The target is an MmcQ-like protein from Alistipes indistinctus.

Target sequence: MDILELREYCLALPLAEETTPFDEMTLVYKVAGKMFLLTDMADFRWINVKCDPDRAVELRDRYAEVKEGYHMNKRHWNTVDMAGNLPEPLIREWILDSYRLVVNSLPRAKRETLLRLLEEDKT

Starting nanobody (both chains numbered sequentially): QVQLVESGGGLVQAGGTLKLSCAASGSSLSDLLVAWYRQAPGKQRELVASIPLFGSNNYADSVKGRFTISKDNAENTLYLRMNSLKPEDTAVYYCKALEPGYPDDPTYWGQGTQVTVSS

Predicted structure:
């Protein structure tokens, strides 16, 4: 998965936005104003994604490509090496999991709307 | 509650050198995205340099080869070394930090330090 494919996948998620809120090179994907993926536009190799804390530790143990979130809250974020041997469908699953975690933290009305839209895109 | 305090600004002749410091408290710099910005009178605040998530440090084209961003985790301090200063570098320099979090992603700014470069 390259940066263009990543961009396409992230922006296909309901109401996802691409931003550079920090320094013109830190690329951030948000939903409802909350980050679900961060990467570096200039040197695309690593992504930061949100993960359930217990699952985050499990993934770090199972996959050499998965590390503690770099420059992030390490309890809720993993860093994934995009240049490793991970299957692309697994990376897509982890991106979607991160998106869902953010959506599930939203007030009920927004959460239900976004989850419904997400299911409609799958059909 | 992250607090950022800049220091090291002042008046300097063109061609001179300054080193700016940004002391952080309330969180470790290793957990933050960090950058230097500047704002000249009547202009918008612009990026000067940043430490990226990965790879080499980023610089505005106007300062490449003259400025160096670095950090010292033991002192919890971000630095900007400015060489070959020009009058157009005159600005208030700000430290910026982003603390990515669930569900909030707060951004913090210092109060700034004035750099004045005389010709």
């Amino acid at each position: 998965m390259d940066i263009l494919e990543l961009r396409e996948y992230c922006l296909a998620l309901p109401l996802a936005e691409e931003t550079t809120p920090f320094d013109e090179m830190t690329l951030v994907y948000k939903v409802a104003g909350k980050m679900f993926l961060l990467t570096d536009m200039a040197d695309f190799r690593w992504i930061n994604v949100k993960c359930d804390p217990d699952r985050a530790v499990e993934l770090r143990d199972r996959y050499a490509e998965v590390k503690e979130g770099y420059h992030m809250n390490k309890r809720h974020w993993n860093t994934v090496d995009m240049a490793g041997n991970l299957p692309e469908p697994l990376i897509r699953e982890w991106i979607l999991d991160s998106y869902r975690l953010v959506v599930n933290s939203l007030p009920r009305a927004k959460r239900e709307t976004l989850l419904r839209l997400l299911e409609e895109d799958k059909t | 509650q992250v607090q950022l305090v800049e220091s090291g600004g002042g008046l300097v002749q063109a061609g001179g050198t300054l080193k700016l410091s940004c002391a952080a408290s309330g969180s470790s710099l290793s957990d933050l995205l960090v950058a230097w910005y500047r704002q000249a009178p009547g202009k918008q605040r612009e990026l000067v340099a940043s430490i990226p998530l990965f790879g080499s440090n980023n610089y505005a084209d106007s300062v490449k080869g003259r400025f160096t961003i670095s950090k010292d985790n033991a002192e919890n301090t971000l630095y900007l070394r400015m060489n070959s200063l020009k009058p157009e570098d005159t600005a208030v320099y700000y430290c910026k930090a982003l603390e990515p979090g669930y569900p909030d992603d707060p951004t913090y700014w210092g109060q700034g330090t004035q750099v004045t470069v005389s010709s």

Every effect on binding described here comes from computed structures and interface scores, and none was measured.

The first trial was P103A in the binder's CDR3. The starting design had no reliable pose, so P103 had no assignable contacts. The swap was predicted to be tolerated but brought no gain, and it was not kept. The pose remained uncertain.

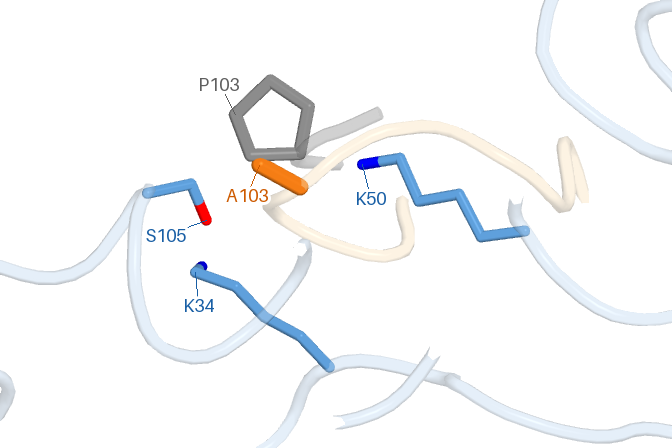
P103A near target K34, K50 and S105, with the old side chain in gray, the new in orange and target residues in blue. Dashes in these pictures mark polar contacts in a single prediction; only those that persist from model to model count as bonds in the text.

Y102I replaced the neighboring tyrosine, whose partners were equally unknown. It scored about level with the start, which stayed the running best. Again no trustworthy pose emerged to interpret.

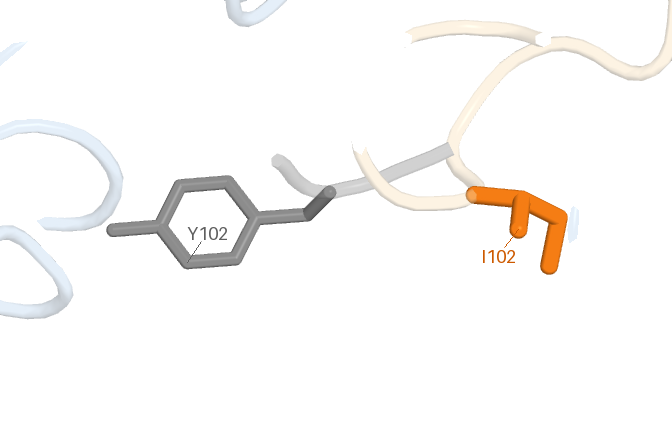
Y102I, with the old binder overlaid on the new pose and no target residue near enough to draw.

P103F returned to the unplaced proline. This was a better predicted binder and became the running best. The backbone of F103 hydrogen-bonded to target K34. Since alanine had not helped, the large aromatic side chain probably mattered more than simply losing proline.

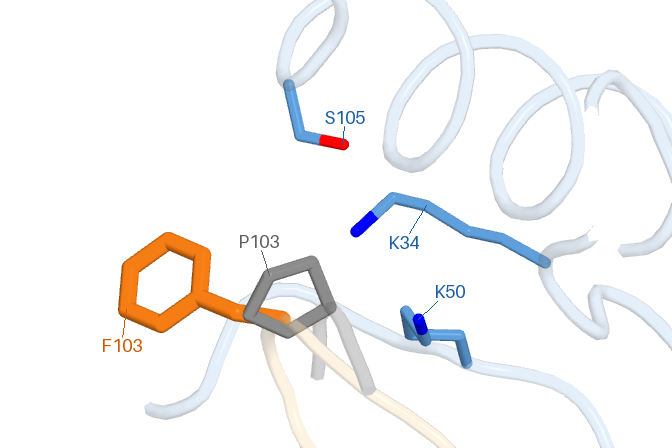
P103F with target K34, K50 and S105.

L53E/N58R changed CDR2, where L53 had rested against target T26, L38 and T39, and N58 against target M25. The pair was predicted to boost binding and was carried forward. E53 hydrogen-bonded to target N48 and the backbone of Y70 and H71, while R58 formed salt bridges with target D23 and D40 and a hydrogen bond to T26. Both charges found complementary partners, a plausible source of the gain, though neither swap was tested alone.

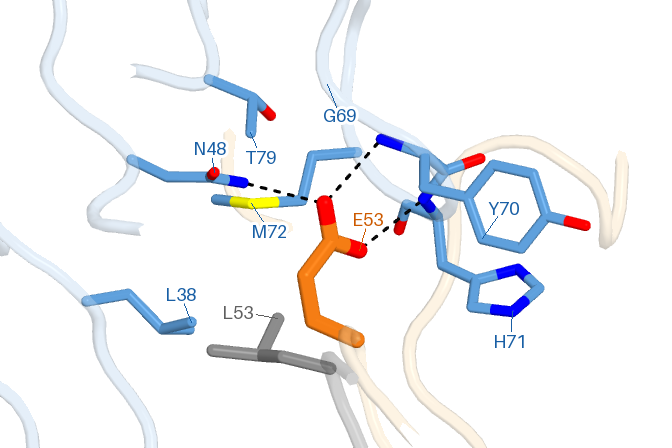
L53E with target L38, N48, G69, Y70, H71, M72 and T79.

F54G removed a CDR2 ring that lay on target W46, N48 and T79. It was expected to hurt and was dropped. Glycine only grazed target D40, and binder E53 lost its bond to the target H71 backbone. Leaving this surface uncovered, and perhaps loosening the loop, was the likely cost.

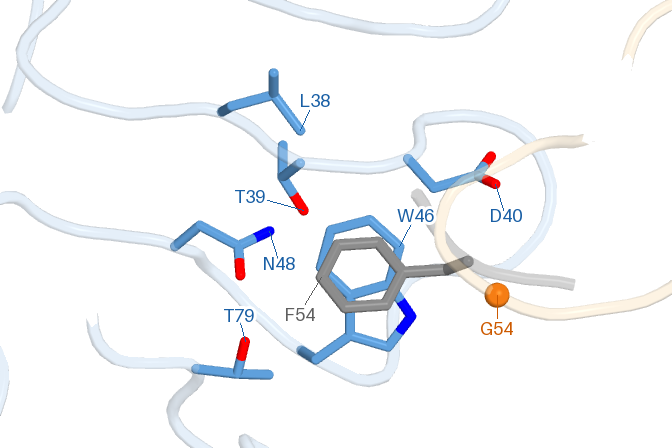
F54G with target L38, T39, D40, W46, N48 and T79.

In D31N/S50A, the CDR1 aspartate had contacted target M72 and N73 and formed a salt bridge with K74. The CDR2 serine had touched target F22 and hydrogen-bonded to D23. Predicted binding hardly changed, and the running best stood. N31 only brushed the target and A50 had no stable contact, so the old polar bonds seemed dispensable, or were offset by new packing of binder L33 on target H71 and binder K96 on target F22.

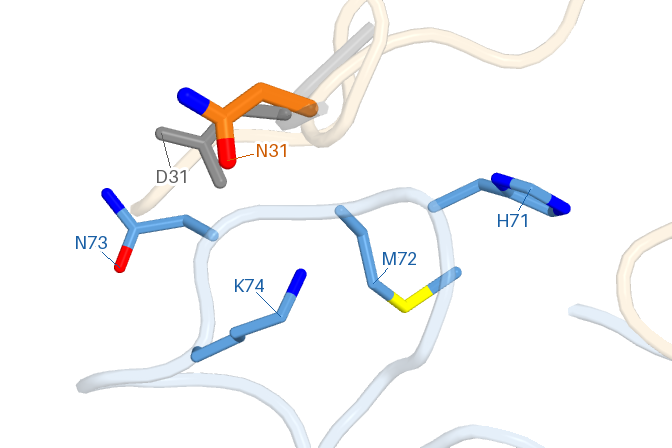
D31N with target H71, M72, N73 and K74.

D31T/L33W replaced the same salt-bridging aspartate and a CDR1 leucine that sat on target F22. It scored below the running best. W33 reached across target F22, T26, V28, M35, L38, H71 and M72, but T31 made little contact, and the backbone bonds from binder S30 to target K74 and binder L32 to target H71 disappeared. The bulky ring may have displaced CDR1, though threonine could share the blame.

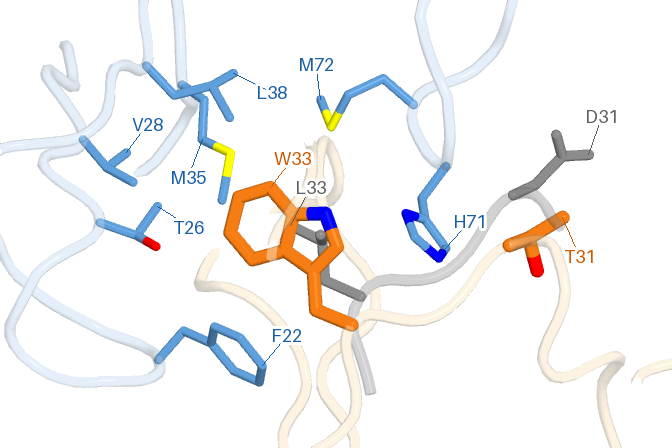
L33W and D31T with target F22, T26, V28, M35, L38, H71 and M72.

E53L/G101S took away the glutamate bonded to target N48, Y70 and H71, along with a CDR3 glycine whose backbone bonded to target W77. The result was a far poorer predicted binder. L53 returned to target T26, L38 and T39, while S101 kept the W77 bond and added one to target K50. Leucine's side chain cannot hydrogen-bond, which offers a likely explanation, but serine may also have strained CDR3.

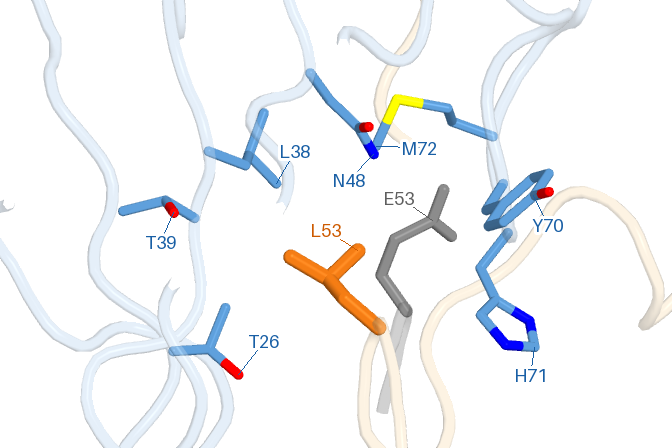
E53L with target T26, L38, T39, N48, Y70, H71 and M72.

R58N/D105Y altered the arginine paired with target D23 and D40, and a CDR3 aspartate that touched target M35 and bonded to its backbone. Predicted binding fell sharply. N58 managed only a hydrogen bond to D23. Y105 bonded to target T19 and K30 and lay against P21, V28 and M35, while CDR1 lost bonds to target H71 and K74. The new tyrosine contacts apparently could not repay those losses and the missing arginine salt bridges.

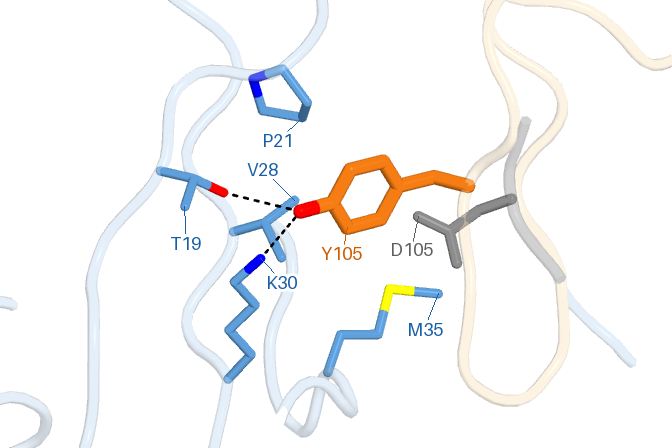
D105Y with target T19, P21, V28, K30 and M35, the old binder overlaid on the new pose.

K96S shortened a lysine at the base of CDR3 that hydrogen-bonded to the backbone of target P21 and F22. It was predicted to be damaging. S96 made no lasting contact, probably because serine is too short to reach those carbonyls.

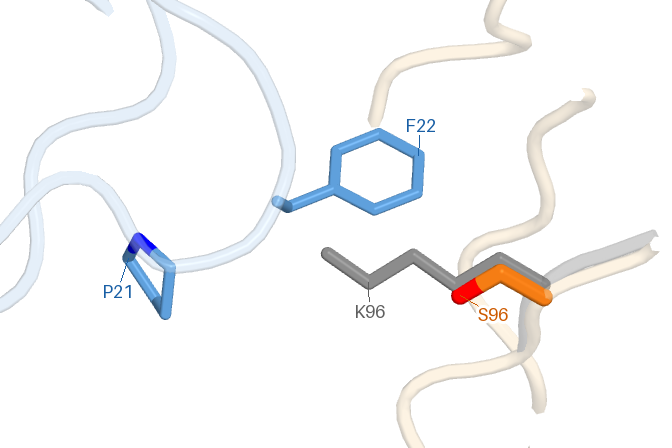
K96S with target P21 and F22.

L33I/G101E revisited the leucine on target F22 and the glycine bonded to target W77. This design scored far below the running best. I33 still met F22, but E101 lost the backbone bond and merely skimmed target K50, N73 and W77. CDR1 also let go of target K74. With both replacements of G101 appearing in much poorer designs, the loop may need glycine there, although neither was isolated.

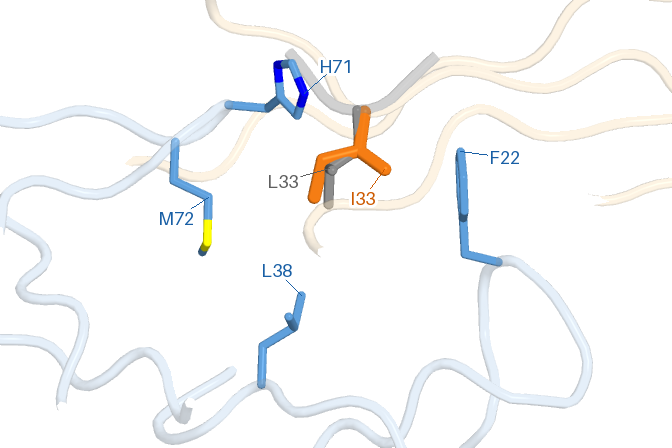
L33I with target F22, L38, H71 and M72.

L33F/P100I paired another change to that leucine with replacement of a CDR3 proline, which nestled against target M35, M72 and W77 and bonded to W77 through its backbone. The swaps were predicted to diminish binding greatly. Both new side chains reached target L38, and F33 added H71 and M72, yet backbone bonds to target H71, K74 and W77 were lost. A new one from I100 to target N73 did not compensate, suggesting that extra bulk had shifted the loops.

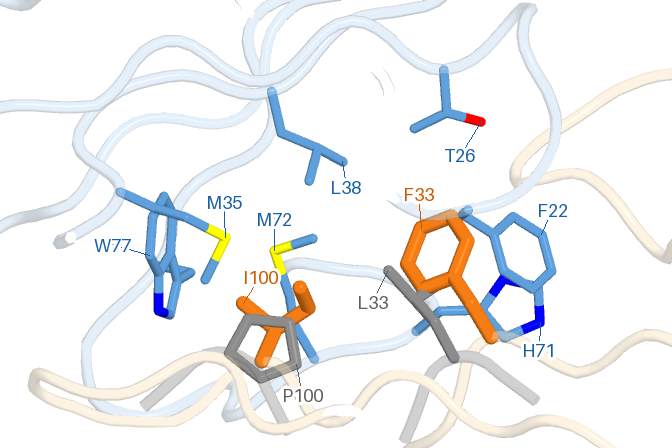
P100I and L33F with target F22, T26, M35, L38, H71, M72 and W77.

F54R exchanged the ring on target W46, N48 and T79 for arginine. It was predicted to be advantageous and became the running best. R54 still covered W46 and T79, and hydrogen-bonded to T79 and the target E68 backbone. Binder P100 also gained a backbone bond with target N73. Arginine likely preserved the coverage that glycine had lacked while engaging nearby polar groups.

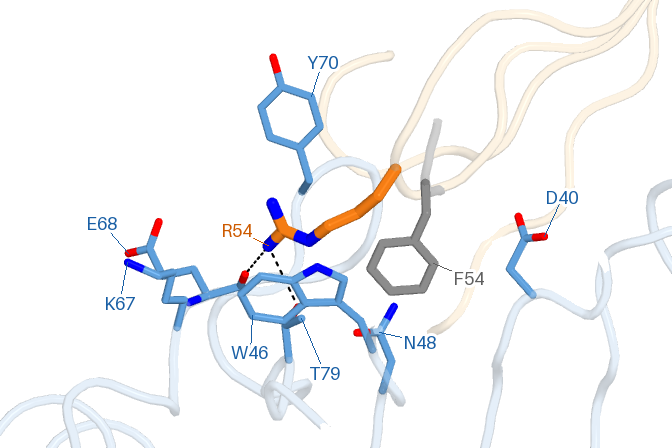
F54R with target D40, W46, N48, K67, E68, Y70 and T79.

S30W/P100F put aromatics in place of a CDR1 serine, whose backbone bonded to target K74, and the proline on target M35, M72 and W77. Together they were expected to hurt badly. W30 settled on target Y70 and H71, and F100 kept the proline's contacts while adding L38. However, CDR1 lost its bonds to K74, and binder D31 and E53 came away from M72. Crowding around that methionine is one possible cause.

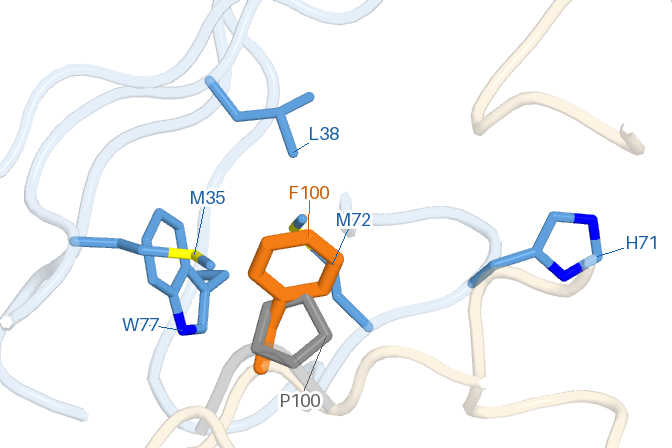
P100F with target M35, L38, H71, M72 and W77.

S50T/R54H changed the serine beside target F22 and D23 and the arginine engaging target W46, E68 and T79. It scored above the running best and replaced it. H54 lay on W46 without arginine's hydrogen bonds, and T50 made only faint contact. Elsewhere, binder Y37 moved its backbone partner from target F22 to P21, and binder L98 gained contact with P21. The contacts do not clearly explain the improvement.

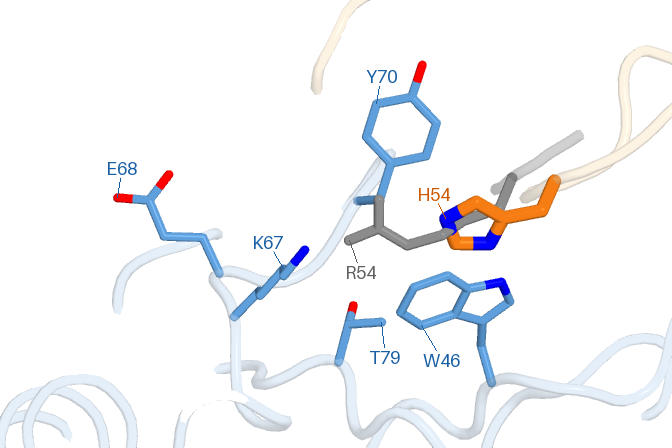
R54H with target W46, K67, E68, Y70 and T79.

D31N/L32F replaced the aspartate paired with target K74 and a CDR1 leucine that by then scarcely reached target H71. The combination was expected to help and was kept. N31 rested on target M72, and both F32 and binder L33 formed backbone-to-backbone bonds with H71. D31N had been neutral alongside S50A, so phenylalanine may have helped seat the loop, but the credit cannot be split.

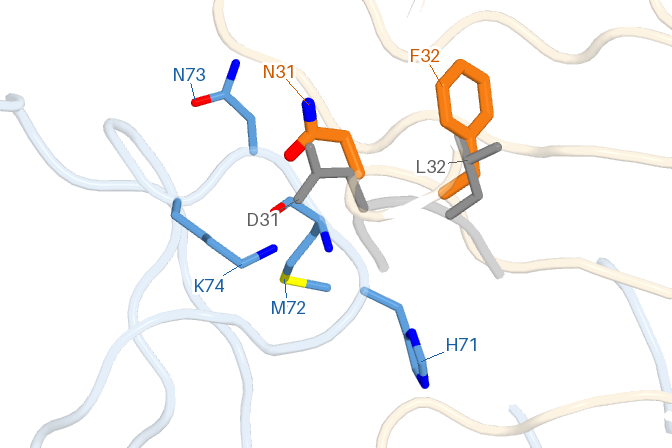
D31N and L32F with target H71, M72, N73 and K74.

That design was the best overall, carrying D31N/L32F/S50T/L53E/F54H/N58R/P103F. It scored far above the start and had a confidently predicted interface.

Final nanobody: QVQLVESGGGLVQAGGTLKLSCAASGSSLSNFLVAWYRQAPGKQRELVATIPEHGSNRYADSVKGRFTISKDNAENTLYLRMNSLKPEDTAVYYCKALEPGYFDDPTYWGQGTQVTVSS

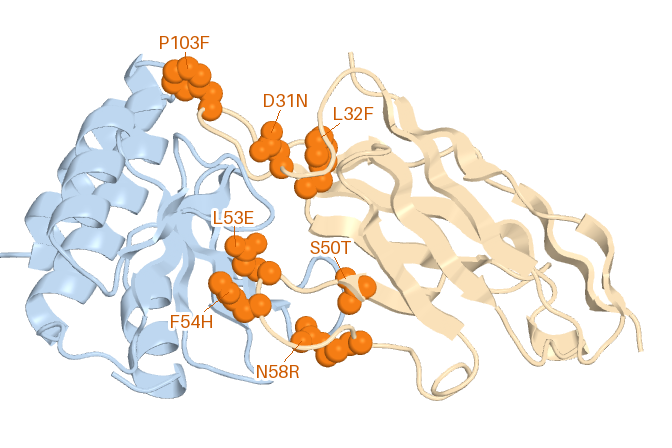
The final complex, with the target in pale blue, the binder in pale orange and side chains that differ from the start as orange spheres.

For this target, the predictions favor well-placed polar groups around a modest hydrophobic center. In CDR2, they favor glutamate at 53 for target N48 and the Y70/H71 backbone, arginine at 58 for target D23 and D40, and a sizeable side chain such as histidine or arginine at 54 to cover target W46. Binder K96 supplies the long donor that reaches the target P21 backbone, while L33 and L98 cover target F22.

The favored CDR1, with N31 and F32, holds its backbone against target H71 and needs no salt bridge to K74. The favored CDR3 keeps P100 and G101 against target W77, an aromatic at 103, and D104 and D105 paired with target K34 and K50.

The predictions argue against stripping the side chains at binder 54 or 96. More tentatively, because the swaps came in pairs, they discourage reverting 53 or 58, replacing G101 or D105, and adding bulk at 30, 33 or 100. Larger side chains at those last positions touched more of the target, but the designs carrying them lost backbone bonds and were poorer predicted binders.